A phenylalanine stands out on this target: a large aromatic ring carried on a loop near the end of the chain, beside a helix bearing a histidine, an arginine and two valines. The target is a dinitrogenase iron-molybdenum cofactor biosynthesis domain-containing protein from Methanobacteriales, and the binder is a helical minibinder of 67 residues. All structures and binding outcomes here come from computation, not measurement.

Target sequence: MKIAIASQGREIESQTSDLFGRSRDFIILKMVDDKIITIESVENPFRKDKAAGNLAAQFLAGENINILITGKLGHVALRVLNNASITAYKSHRGTVKQNINLYQQGKLTKLSNLQAGFPTGK

Starting binder: SLEAMKKIFEEILTPKDKILVRYLAKKMGMSPEEYLENTPDGKDDEEVEKVAGMSEEELEEYTKRNQ

Predicted structure:
Amino acid sequence: MKIAIASQGREIESQTSDLFGRSRDFIILKMVDDKIITIESVENPFRKDKAAGNLAAQFLAGENINILITGKLGHVALRVLNNASITAYKSHRGTVKQNINLYQQGKLTKLSNLQAGFPTGK
Amino acid sequence: SLEAMKKIFEEILTPKDKILVRYLAKKMGMSPEEYLENTPDGKDDEEVEKVAGMSEEELEEYTKRNQ
């Protein structure tokens, strides 16, 4: 299972990013049986673009990601991610490492587009 | 790029998403692709929340009344 985390930096000790598309890096974990097997950092190539969120979502859609832990994103970016079978969770203020632990404890809120409406997440 | 936004609009957005994006783009004097290229990161338009929960049919009626 591969988990991406929207981050202000390259390390799991880095703070999470408040805005999905403005993330400096995505930290990507491969996990097996709740154990981290690999950690890598991928620079966000679109963080300075006008359509940063939508483009970053398309970028991640091509990265074989299952789960995304992220700051705020708009409904279009979320639609792009869900279309690629990526499930997004809202990050808490804190480090990437703290948010990995919260995810494993089931304490992060899933972001979703309601079938009859638009996403209510911020 | 506008081509990437066009692909998102045509191939990825649901019919309901398309109705809303066309409406918001028209209010801004933009094509749907231009609107998507200029959407602020991390914040949906306030009207998106207002129409949350509407069916596709309800949204079509809403956008007709508010053009």

That ring is target Phe118, and binder Lys16, Val48 and Leu59 lie against it. The binder's first helix rests on target residues including Leu55 and Val80, while its fourth meets target His75. Each variant makes one swap in the template, meaning the best design so far. All swaps are in the binder.

## Variant 1: Ile8→Asn

Following Ile8→Asn, the binder is predicted to bind far less tightly. In the template, Ile8 of helix 1 sits against target Gln58 and Val80; with asparagine, the binder cannot be placed reliably. Asparagine is similar in size but polar, and burying its amide beside a valine probably costs hydrogen bonds to water that cannot be replaced. Ile8 stays.

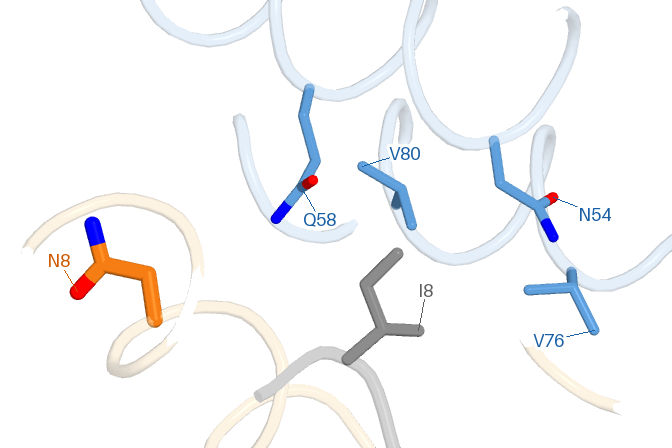
Ile8→Asn overlaid on the template's pose, with the old side chain in gray, the new one in orange, and target Asn54, Gln58, Val76 and Val80 in blue. Each close-up shows one of several predicted models, with close polar atoms joined by dashes; only those that persist from model to model count as bonds in the text.

## Variant 2: Leu36→Phe

For Leu36→Phe, the model expects binding to fall. Leu36, in helix 3, touches target Val76 and hydrogen-bonds through its backbone to target Asn54. Phenylalanine keeps both contacts, but others rearrange: binder Asp44 no longer rests on target Gly74 and His75, for example, while binder Leu20 reaches His75. The larger ring may fit only by nudging the rest of the interface. The template keeps leucine.

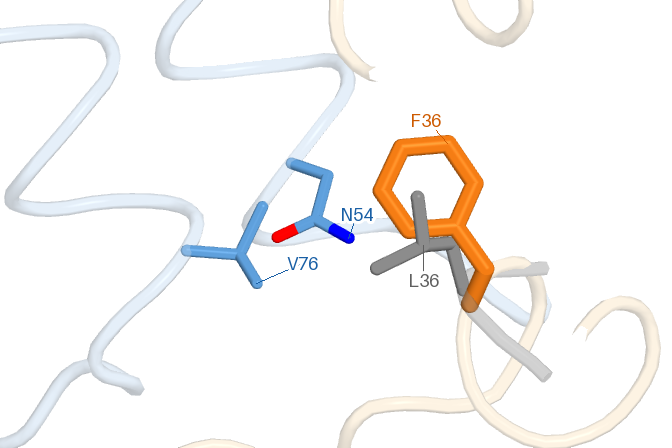
Leu36→Phe beside target Asn54 and Val76.

## Variant 3: Leu36→Gln

Against the template, Leu36→Gln is predicted to be much weaker. Where leucine meets target Val76, glutamine offers a polar amide, and no dependable binding arrangement emerges. Taken with phenylalanine, this suggests that position 36 needs a hydrophobic side chain first and a suitable size second. The swap is dropped.

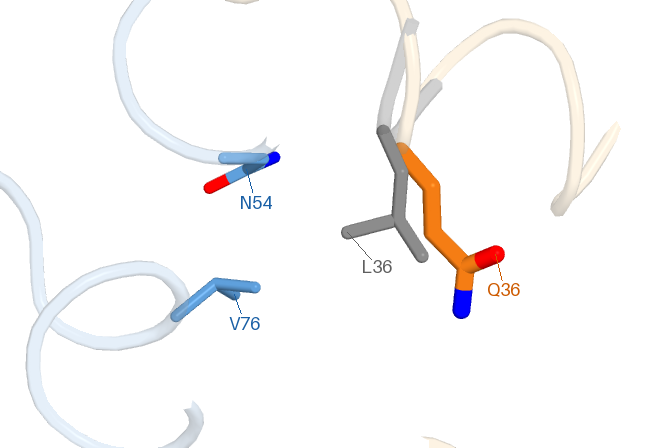
Leu36→Gln overlaid on the template's pose, with target Asn54 and Val76.

## Variant 4: Gly42→Phe

Engineered into the template, Gly42→Phe loosens predicted binding. This loop glycine only grazes target Leu19, Lys72, Leu73 and Gly74, and with phenylalanine the binder's placement becomes uncertain. There may be no room for a ring, or the loop may need backbone angles that glycine adopts most easily. Gly42 is retained.

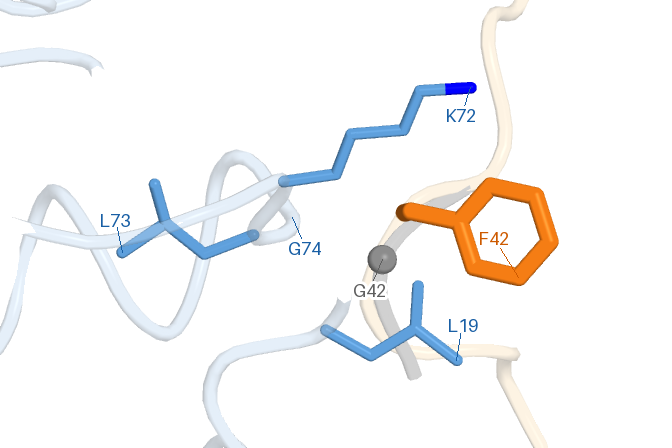
Gly42→Phe among target Leu19, Lys72, Leu73 and Gly74.

## Variant 5: Ala52→Met

After Ala52→Met, the binder is expected to hold the target about as tightly as the template does. Alanine, in helix 4, just brushes target Phe118, whereas methionine reaches target His75, Gln115 and Ala116. The cost of ordering a flexible side chain may cancel the added packing. The template is unchanged.

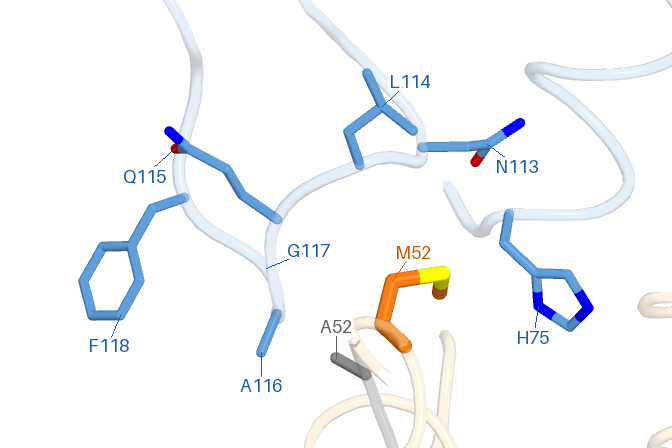
Ala52→Met with target His75 and the stretch from Asn113 to Phe118.

## Variant 6: Asp44→Thr

Bearing Asp44→Thr, the binder is predicted to bind less strongly. Asp44, in helix 4, lies against target Gly74 and His75 and hydrogen-bonds to both the backbone and the side chain of His75. Threonine makes no lasting contact, and the binder shifts. Its short, neutral side chain probably cannot stand in for a carboxylate as a hydrogen-bond acceptor. Asp44 stays.

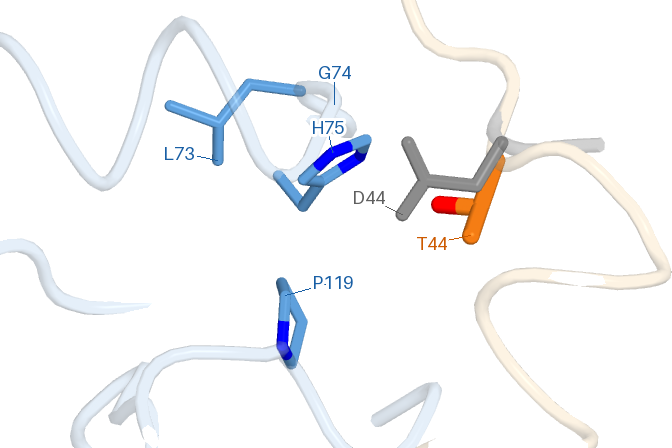
Asp44→Thr near target Leu73, Gly74, His75 and Pro119.

## Variant 7: Thr14→Asp

Following Thr14→Asp, predicted binding is about as tight as the template's. This loop position trades packing against target Arg79 for a salt bridge to it. Surface salt bridges often gain little, because both charges must give up some water, and that may apply here. The template keeps threonine.

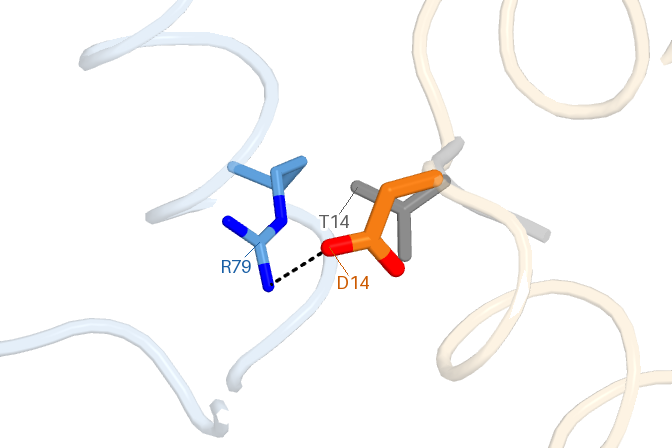
Thr14→Asp beside target Arg79.

## Variant 8: Leu59→Glu

For Leu59→Glu, the model expects binding to fall sharply. Leu59, in helix 5, presses against target Phe118, while the glutamate variant finds no convincing position on the target. A negative charge is probably a poor partner for that nonpolar ring, and it may also disturb packing between the binder's own helices. Leu59 remains.

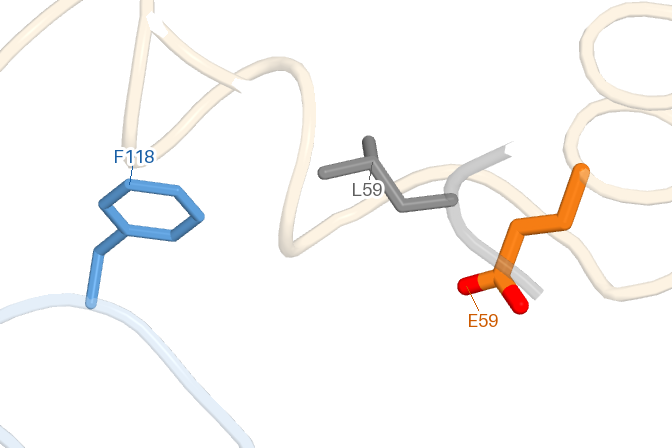
Leu59→Glu overlaid on the template's pose, with target Phe118.

## Variant 9: Asp41→Glu

Against the template, Asp41→Glu is computed to be roughly equivalent. The loop aspartate touches target Gly21 and hydrogen-bonds to the target backbone at Gly21 and Arg22. Glutamate, one carbon longer, keeps the Gly21 bond and rests on target Phe20 and Gly53. Meanwhile, binder Asp44 loses its contact with target Gly74 and its hydrogen bonds to His75. Gains and losses appear to balance, and the swap is not kept.

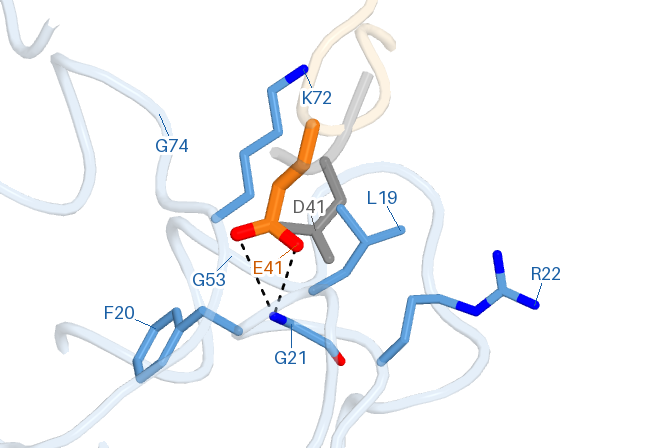
Asp41→Glu with target residues including Phe20, Gly21, Arg22 and Gly53.

## Variant 10: Val51→Leu

Built into the template, Val51→Leu roughly preserves predicted binding. Valine, in helix 4, only skims target Phe118, and leucine has no persistent partner. The binder shifts: its Leu20 and Ala52 meet target His75, while its Asp44 stops packing there and its Asp41 releases target Gly21. These changes seem to offset each other. Val51 stays.

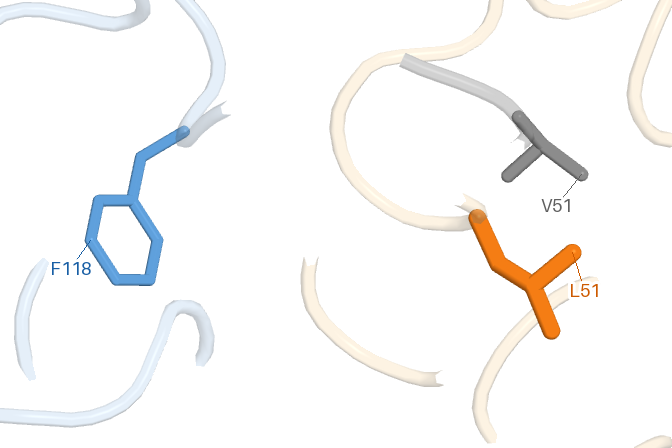
Val51→Leu near target Phe118.

## Variant 11: Leu20→Ile

After Leu20→Ile, the modelled binder holds on about as tightly as the template. Leu20, in helix 2, has no consistent target contact, and isoleucine only brushes target Ala116. Elsewhere, binder Asp45 gains a salt bridge to target Lys72 and binder Asp41 a hydrogen bond to the backbone of target Gly53, while some packing is lost. So conservative a swap at the interface's edge plausibly matters little. Leucine is kept.

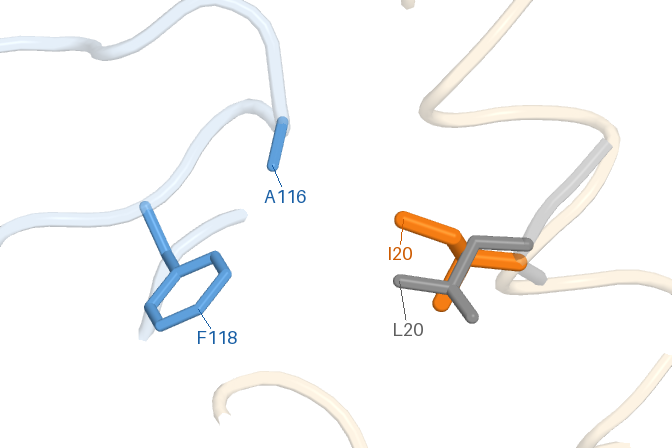
Leu20→Ile near target Ala116 and Phe118.

## Variant 12: Ile12→Tyr

Bearing Ile12→Tyr, the binder is expected to bind less strongly. Ile12, in helix 1, nestles among target Arg79, Val80 and Asn83. The tyrosine variant has no trustworthy placement, so its contacts are unknown, but a long, hydroxyl-tipped ring may fit poorly where a compact hydrocarbon sits. The template keeps isoleucine.

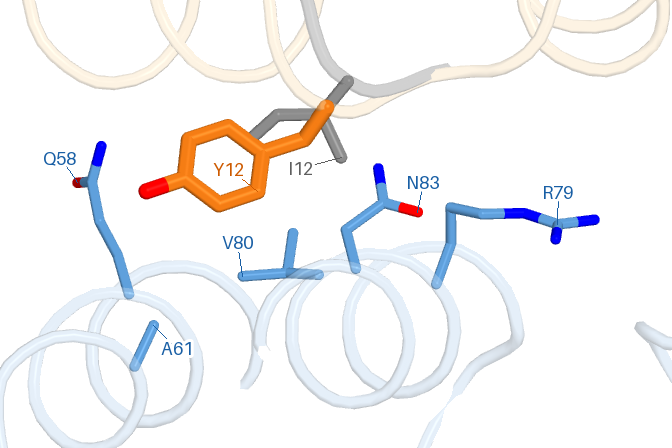
Ile12→Tyr with target Gln58, Ala61, Arg79, Val80 and Asn83.

## Variant 13: Asp17→Gln

Following Asp17→Gln, the binder is predicted to bind more tightly. Asp17, in helix 2, forms a salt bridge with target Arg79. Glutamine gives that up, but hydrogen-bonds to the backbone and side chain of target His75 and packs against His75, Arg79 and Phe118. Its extra length, and an amide that both donates and accepts hydrogen bonds, probably let it link the target's helix and aromatic loop.

The binder also shifts, which may contribute. New hydrogen bonds join the backbone of binder Ile12 to target Arg79 and binder Asp41 to the backbone of target Gly74, and binder Asp45 pairs with target Lys72. Hydrogen bonds to target Asn54 and Gly21 are lost, and binder Leu13 leaves Arg79. This variant becomes the template.

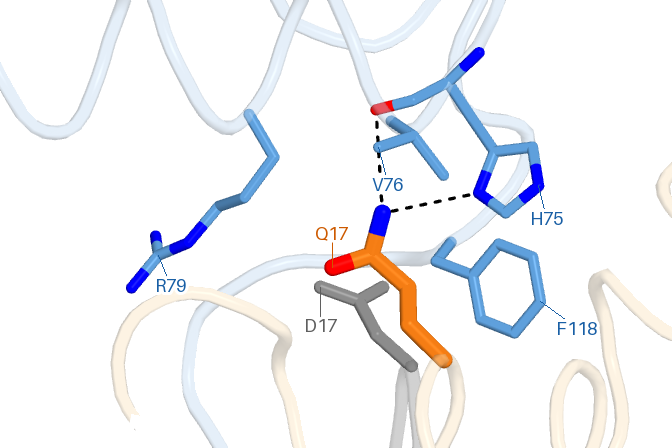
Asp17→Gln among target His75, Val76, Arg79 and Phe118.

## Variant 14: Leu13→Trp

For Leu13→Trp, the model expects a steep fall in binding. In the new template, this loop leucine rests on target Val76; with tryptophan, no reliable complex is predicted. Both residues are hydrophobic, so the bulk of the indole ring is the likelier problem. Leu13 stays.

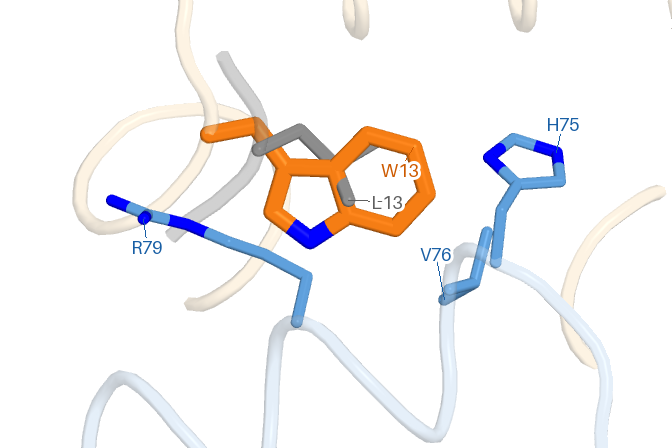
Leu13→Trp overlaid on the template's pose, with target His75, Val76 and Arg79.

## Variant 15: Ile12→Gln

Against the template, Ile12→Gln is predicted to be far weaker. Isoleucine still packs among target Arg79, Val80 and Asn83, with its backbone bonded to Arg79, whereas glutamine leaves the binder's position unresolved. Since tyrosine also loses ground here, the position seems to favor a side chain that is both compact and nonpolar. The swap is dropped.

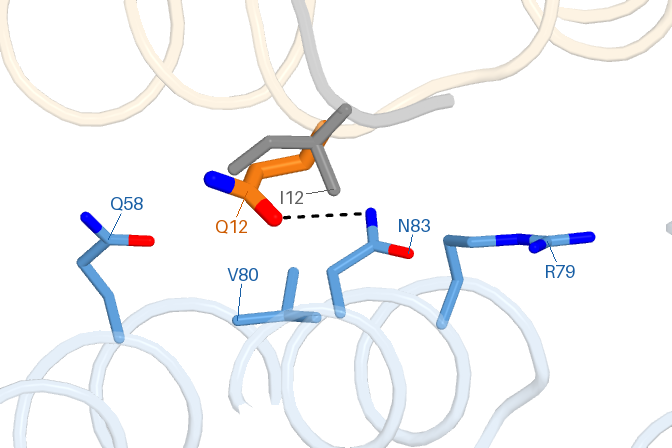
Ile12→Gln with target Gln58, Arg79, Val80 and Asn83.

## Variant 16: Met30→Leu

Engineered into the template, Met30→Leu tightens predicted binding. Neither residue at this loop position makes steady contact with the target, so the contacts do not explain the gain. Leucine, being less flexible, might help settle the binder's own fold, but that is conjecture. The swap is carried forward.

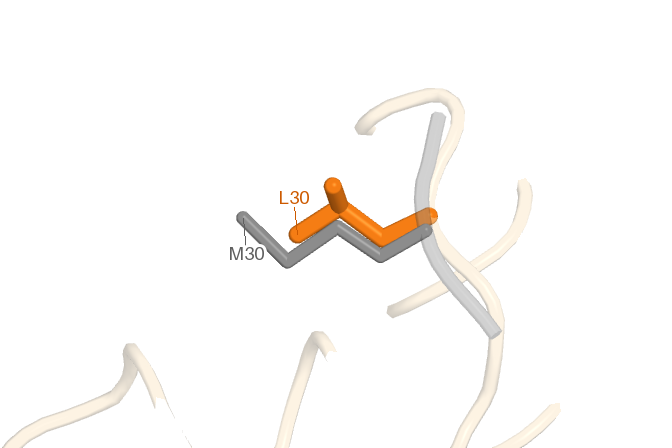
Met30→Leu, with no target residue close enough to be drawn.

## What this target wants from a binder

The best design combines Asp17→Gln and Met30→Leu. It is predicted to bind far better than the starting binder, and its interface is modelled with confidence.

Final binder: SLEAMKKIFEEILTPKQKILVRYLAKKMGLSPEEYLENTPDGKDDEEVEKVAGMSEEELEEYTKRNQ

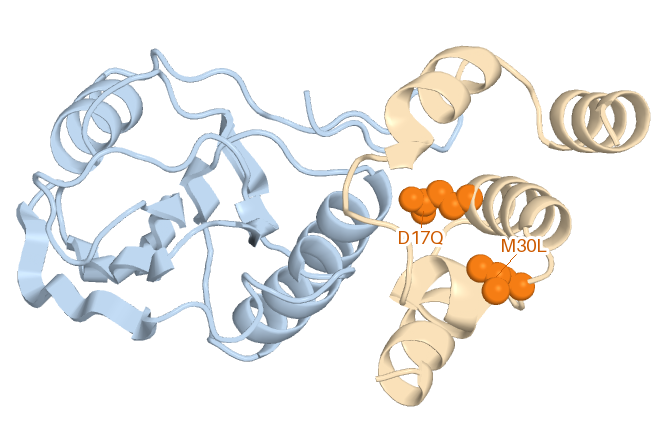
The whole final complex, with the target in pale blue, the binder in pale orange, and the side chains from Asp17→Gln and Met30→Leu as orange spheres.

The predictions favor medium-sized aliphatic side chains on the target's nonpolar patches: binder Ile8 and Ile12 on target Val80, binder Leu13 and Leu36 on target Val76, and binder Leu59 on target Phe118. In the final model, binder Lys16, Gln17, Leu20, Val48 and Val51 also surround that ring.

At target His75, they favor hydrogen-bonding side chains with enough reach, namely glutamine at binder position 17 and aspartate at 44. They also prefer glycine to a large ring at position 42, and leucine to methionine at position 30, away from the interface.

An extra salt bridge at binder position 14 or extra packing at 52 brings no predicted benefit. The swaps to avoid, by these predictions, are polar or charged residues at binder positions 8, 12, 36 and 59, and bulky aromatics at 12, 13, 36 and 42.